User: What surface of the target does this nanobody cover? The target is a LytR/AlgR family response regulator transcription factor from Weeksellaceae, possibly just one domain.

Target: MHNGYDEIIYIEAQGDYLKIVTKAGSYITLATLKSMENALVKTKLIKVQRSFIINTSFVRAINGNMIELDNGKSISISVNKKEELFRFLGLKQ

Starting nanobody: QVQLQESGGGLVQAGGSLRLSCAASGSLDISNIMGWYRQAPGKQREFVAISGGGRTFVAGSVKGRFTISRDNAKNTVYLQMNSLEPEDTAVYYCNVDYRAREYWGQGTQVTVSA

Computed backbone of the complex, before any changes:
């Protein structure tokens, strides 16, 4: 049984398209970040800034305002989004 | 694991044209995303154009003036820049996604004089 969302590491909006980065490779598709966010509502993928949705299962570390993902990608996050992420994951500082 | 070499930058007068090239090492195919980004002094790096999976996308600010193409046999992506404006002045970077990692070139300077 295949679940494509579990393979996604992050989604990046660039202009009129989305770049979808998975463990197997990267894909481009013509879609809005809003439509993708709506499709991901009950998943482990969350929006952490205007142009990025990340899969929390691939978070390796959070250092200051930077989220480091398992593939080496680093994405900045605001302080209030960081606190929301921690509350979402049940992690208290 | 992937090395990128950009070329083709330089100084050009407004209205002129340049063609940038970026050759990638490694075993890439049409499904690997290759593209161009640019950064003007004091500004954030911004998307210009990408190619992958047989599709291309170009930023709205350069649509109709810039064209991305690629030669998959040579692992090379090109950016044809026409009708250049001073606002296009920037360092242009090649980017490749390979095996879930991003690789970046060192950049090539494009300067458009009024």
């Amino acid at each position: 049984m295949h679940n494509g969302y579990d393979e996604i590491i992050y989604i990046e909006a660039q202009g009129d398209y989305l770049k979808i980065v998975t463990k197997a490779g990267s894909y481009i598709t013509l879609a809005t970040l809003k439509s993708m966010e709506n499709a991901l509502v009950k998943t482990k993928l969350i929006k952490v800034q205007r142009s990025f949705i990340i899969n929390t299962s691939f978070v390796r570390a959070i250092n200051g305002n930077m989220i480091e993902l398992d593939n080496g990608k680093s994405i900045s996050i605001s302080v209030n989004k960081k606190e929301e992420l921690f509350r979402f994951l049940g992690l208290k500082q | 694991q992937v090395q990128l070499q950009e070329s083709g930058g330089g100084l050009v007068q407004a209205g002129g044209s340049l063609r940038l090239s970026c050759a990638a090492s490694g075993s890439l195919d049409i499904s690997n995303i290759m593209g161009w980004y640019r950064q003007a002094p004091g500004k954030q790096r911004e998307f210009v154009a990408i190619s992958g999976g047989g599709r291309t996308f170009v930023a709205g600010s350069v649509k109709g003036r810039f064209t991305i193409s690629r030669d998959n046999a040579k692992n090379t992506v090109y950016l044809q820049m026409n009708s250049l404006e001073p606002e296009d002045t920037a360092v242009y970077y090649c980017n490749v996604d390979y095996r879930a990692r991003e690789y970046w070139g060192q950049g090539t300077q494009v300067t458009v004089s009024a």

Expert: Mostly strands, where the target's Y17 and I28 offer hydrophobic packing and its K19 and K73 offer positive charge. Numbering is sequential along each chain, not an antibody scheme. All structures and outcomes here are computed predictions, untested by experiment.

User: Is D97T+E102D a stronger or weaker binder than the starting baseline?

Expert: Weaker, as predicted. In CDR3, D97 forms a salt bridge with target K19, and E102 with K19 and K73. The mutant removes one acid, shortens the other and has no reliable pose, so neither edit can be singled out.

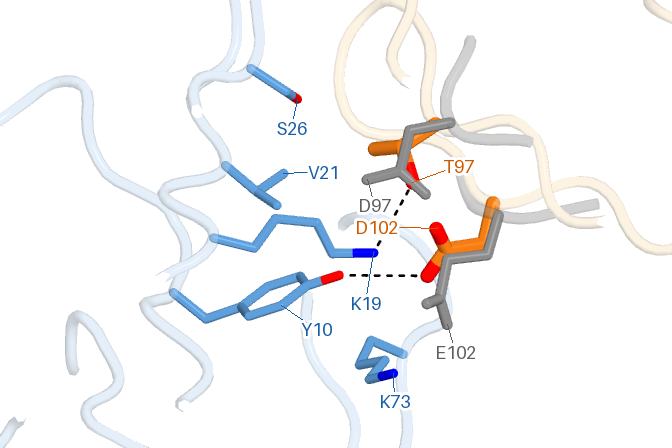
D97T+E102D near target K19, S26 and K73, with old side chains gray, new ones orange and target residues blue. Here and below, any dashes link polar atoms that lie close in one sampled model; the text follows the consensus of the predictions, so the two can differ.

User: Is I50L+A100T worse at binding than the baseline?

Expert: Yes, it is predicted to be worse. I50 in CDR2 rests against target Y17 and I28, while A100 in CDR3 touches target K23 and makes a backbone hydrogen bond to N71. The mutant's placement is uncertain, leaving the cause open.

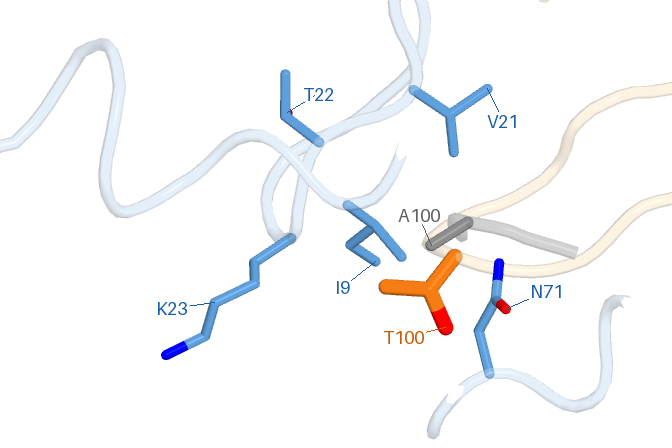
A100T near target K23 and N71.

User: What is your best estimate: does I33S+F57V strengthen, weaken or preserve binding?

Expert: Weakens, by this estimate. I33 in CDR1 lies against target K19, S26, Y27 and I28, and F57 in CDR2 against Y17 and I28. Shrinking both plausibly costs hydrophobic contact, though no dependable pose confirms it.

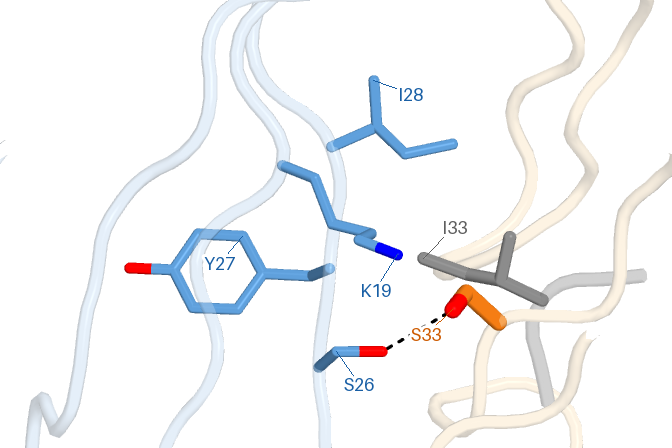
I33S near target K19, S26, Y27 and I28.

User: Is I50M+F57Y a better binder than the baseline?

Expert: Yes, it is predicted to be better and becomes the baseline. M50 keeps target I28 and trades Y17 for Q14, while Y57 retains both of the old ring's partners. Binder E102 also gains packing against target K73. Flexible methionine may fit more easily, but either edit could be responsible.

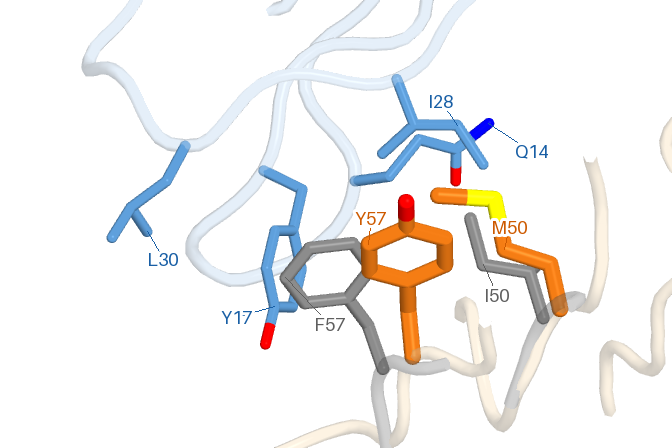
I50M+F57Y near target Q14, Y17 and I28.

User: Would Y57L+R101K be a gain or a loss for binding?

Expert: A large predicted loss. Y57 covers target Y17 and I28, whereas R101 in CDR3 only grazes target N71. That makes Y57L the likelier cause, but the mutant cannot be placed reliably.

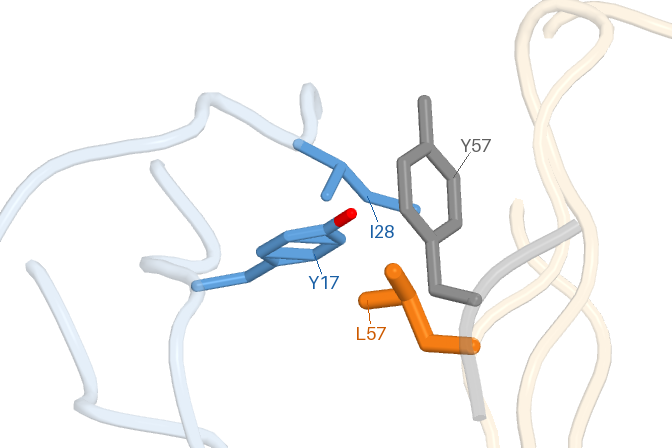
Y57L near target Y17 and I28.

User: Is E102Q stronger or weaker than the baseline?

Expert: Weaker, in the prediction. Glutamine hydrogen-bonds to target K73 but loses the salt bridges to K19 and K73. Those apparently outweigh the acid's repulsion from target E12.

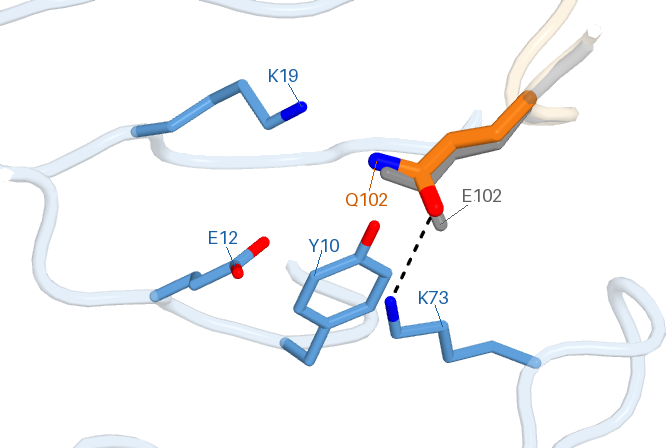
E102Q near target E12, K19 and K73.

User: Is Y57L+R101L worse at binding?

Expert: Yes, it is predicted to be far worse. The ring against target Y17 and I28 is gone again, and no trustworthy pose emerges. Suspicion falls on the shared Y57L, though it is not isolated.

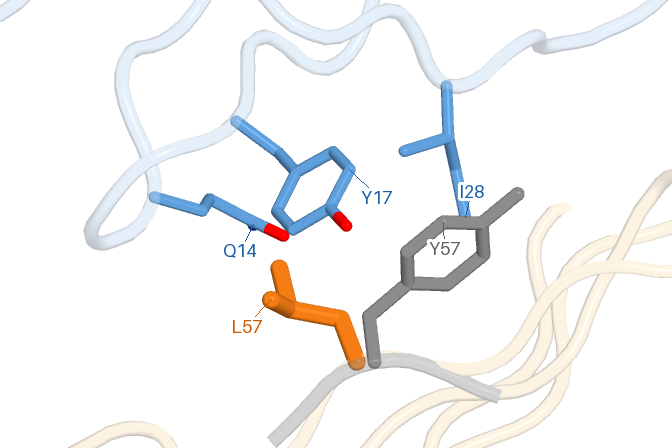
Y57L near target Q14, Y17 and I28.

User: Would you estimate that E102S strengthens, weakens or preserves binding?

Expert: Weakens, by this estimate. Short, neutral serine just brushes target K19, where glutamate bridges K19 and K73. This again suggests that the charge matters.

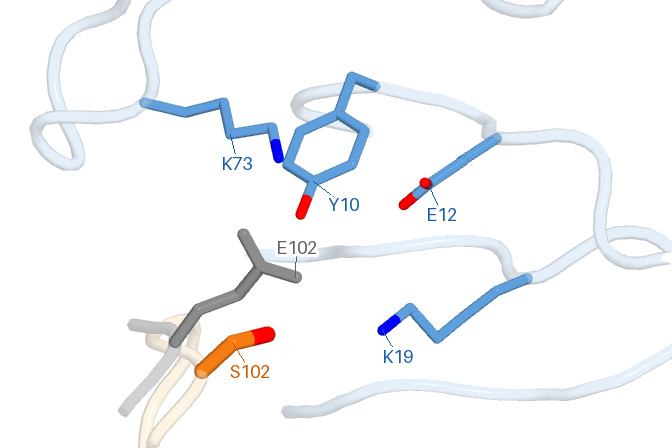
E102S near target E12, K19 and K73.

User: Is the R101Q version a better binder?

Expert: No, it is predicted to be on par, so R101 stays. Both side chains merely skim target N71, suggesting that this positive charge contributes little.

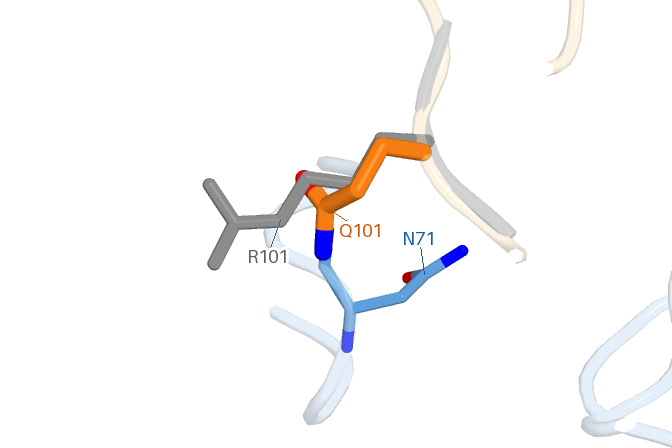
R101Q near target N71.

User: Would I33L+E102D be a gain or a loss?

Expert: A predicted gain, and both edits join the baseline. L33 keeps isoleucine's contacts. D102 keeps both salt bridges, adds a hydrogen bond to target Y10 and no longer sits close to target E12, although binder M50 loses its packing. The shorter acid may ease repulsion, but the credit cannot be divided, and the same edit fares worse alongside D97T.

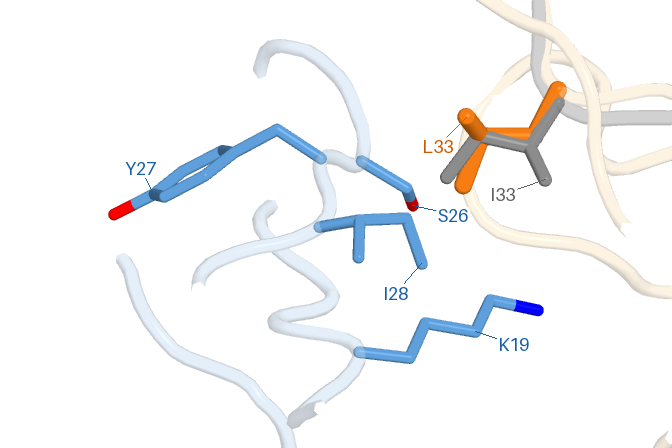
I33L near target K19, S26, Y27 and I28.

User: Is D102Q stronger or weaker than this baseline?

Expert: Weaker, as modelled. A hydrogen bond to target K73 replaces the salt bridges and the bond to Y10. A neutral amide again seems a poor substitute for an acid between lysines.

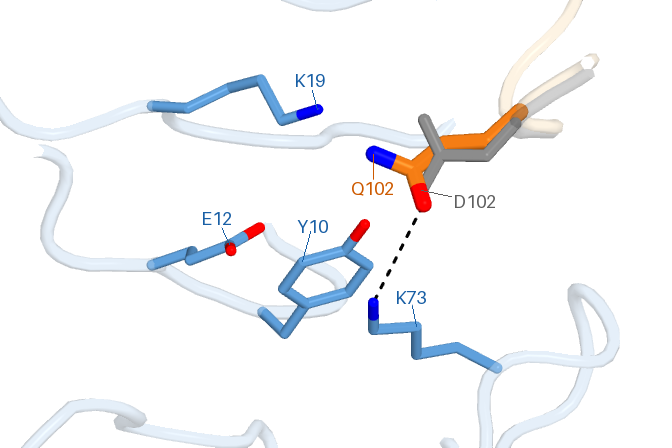
D102Q near target Y10, K19 and K73.

User: Is Y57P worse at binding?

Expert: No, it is predicted to be far better and is carried forward. Proline keeps target Y17 and I28 and adds Q14. Framework Y37 gains packing and a hydrogen bond with target E12, and binder M50 regains target Q14. Meanwhile, D97 loses packing against target S26, and D102 its bond to target Y10. The compact, rigid ring may let the nanobody settle differently.

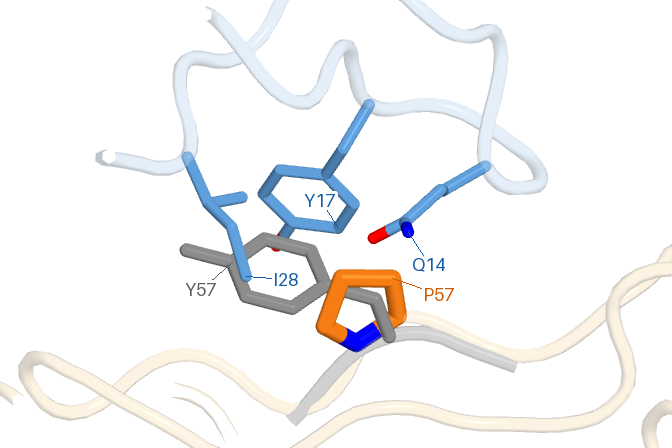
Y57P near target Q14, Y17 and I28, with the old binder laid onto the new pose.

User: By your estimate, does M50R+D97N strengthen, weaken or preserve binding?

Expert: Weakens it greatly, by this estimate. R50 hydrogen-bonds to target Q14 but brings positive charge near K19. N97 keeps the hydrogen bond to target S26 but loses the K19 salt bridge. Both edits plausibly make that lysine's surroundings less favorable.

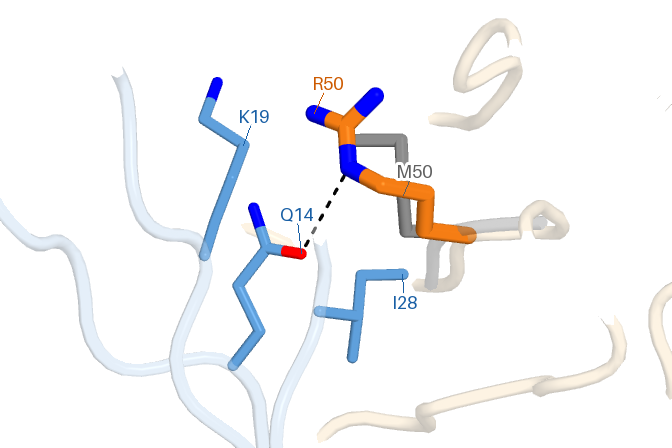
M50R near target Q14, K19 and I28.

User: Is M50N a better binder than the baseline?

Expert: No, they are predicted to be on par, and M50 stays. Asparagine still lies against target Q14 and I28, and its added hydrogen bond to Q14 brings no evident benefit.

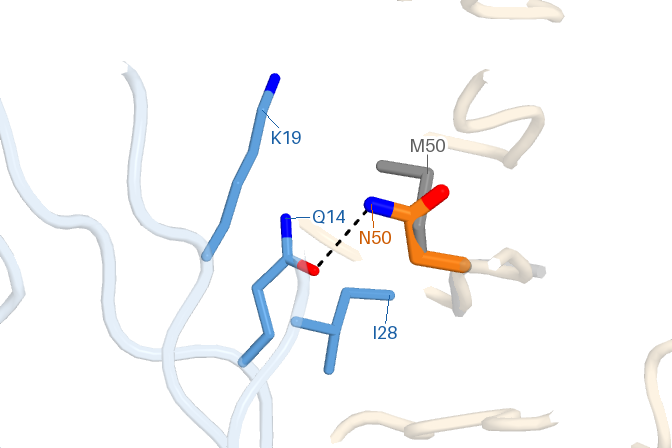
M50N near target Q14, K19 and I28.

User: Would L33P+A59Q be a gain or a loss?

Expert: Neither, in the prediction, so the baseline stands. P33 preserves leucine's packing against target K19, S26 and I28. In CDR2, A59 hardly reaches target G15 and Q59 finds no lasting partner, so little seems at stake there.

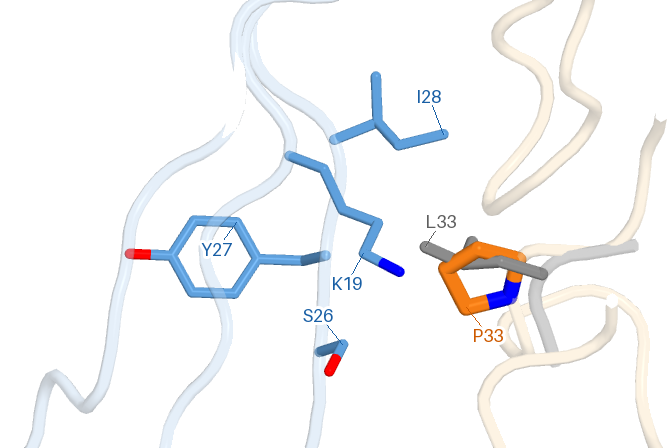
L33P near target K19, S26 and I28.

User: Is L33N+D102Y stronger or weaker?

Expert: Far weaker, as predicted. It puts a polar group at a packing position and removes the acid bridging target K19 and K73. Either could hurt, and the pose is too uncertain to tell.

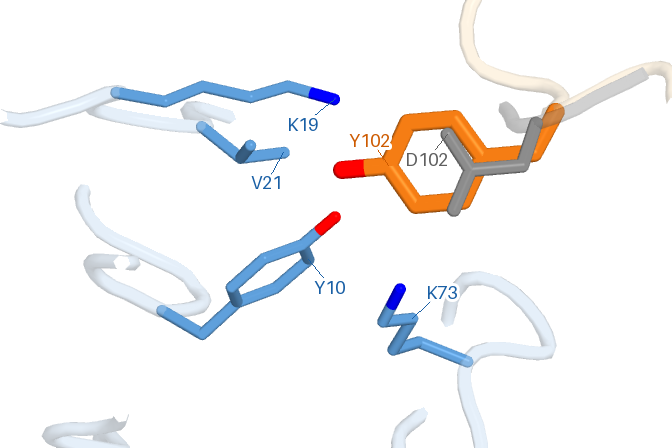
D102Y near target K19 and K73, with the mutant laid onto the baseline's pose.

User: Is R99G+A100G worse at binding?

Expert: No, it is predicted to be equivalent, and the baseline stays. R99 in CDR3 has no stable contact, and G99 only brushes target T22, K23 and G25. G100 keeps the backbone hydrogen bond to target N71, which needs no binder side chain.

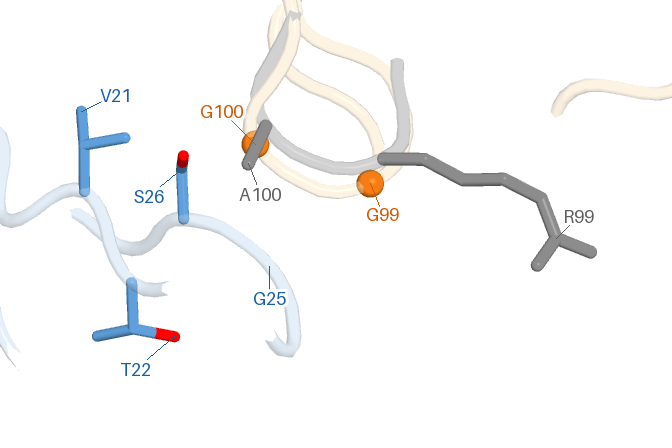
R99G+A100G near target T22 and G25.

User: Do you expect R101N+D102F to strengthen, weaken or preserve binding?

Expert: Weaken it greatly, by this estimate. In this baseline, R101 hydrogen-bonds to the backbone of target N71, and D102 pairs with target K19 and K73. The mutant has no credible pose. Losing the acid is a likely cause, though R101N may contribute.

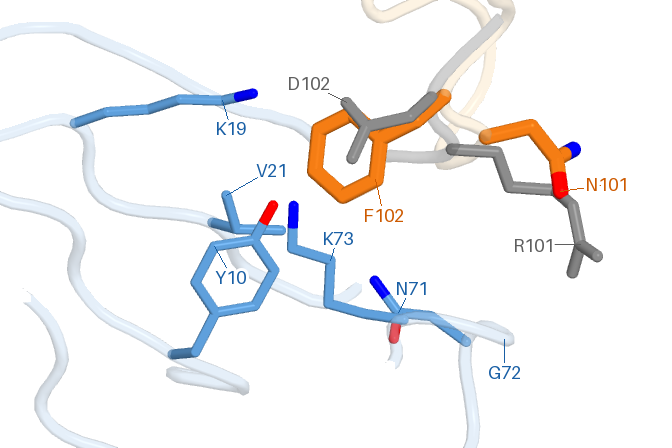
R101N+D102F near target K19, N71 and K73, with the mutant laid onto the baseline's pose.

User: Which design is best overall?

Expert: The one carrying I33L+I50M+F57P+E102D, predicted to bind far better than the start, with a confidently modelled interface.

Sequence: QVQLQESGGGLVQAGGSLRLSCAASGSLDISNLMGWYRQAPGKQREFVAMSGGGRTPVAGSVKGRFTISRDNAKNTVYLQMNSLEPEDTAVYYCNVDYRARDYWGQGTQVTVSA

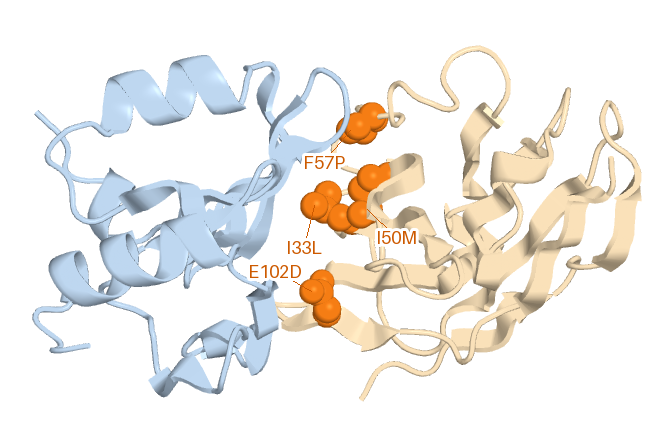
The whole final complex, with the target pale blue, the binder pale orange and side chains that differ from the start as orange spheres.

User: What does this target want from a binder?

Expert: The predictions favor acids facing target K19 and K73. The evidence is clearest at binder position 102, where each neutral replacement made alone fares worse. D97 looks useful too, though it changes only alongside other edits.

Around target Q14, Y17 and I28, they favor proline at binder position 57, the clearest single gain, and a neutral side chain at 50, either methionine or asparagine. Position 33 suits a nonpolar residue such as leucine or proline, while 59 and 99 to 101 tolerate some change.

The unedited framework also makes contacts: Y37 with target E12 and Q14, F47 with target Q14, Q44 with target S76, and K63 with target D16.

The predictions argue against removing the binder's acids and, less certainly because the edits are paired, against arginine at 50, leucine or valine at 57, and small polar residues at 33.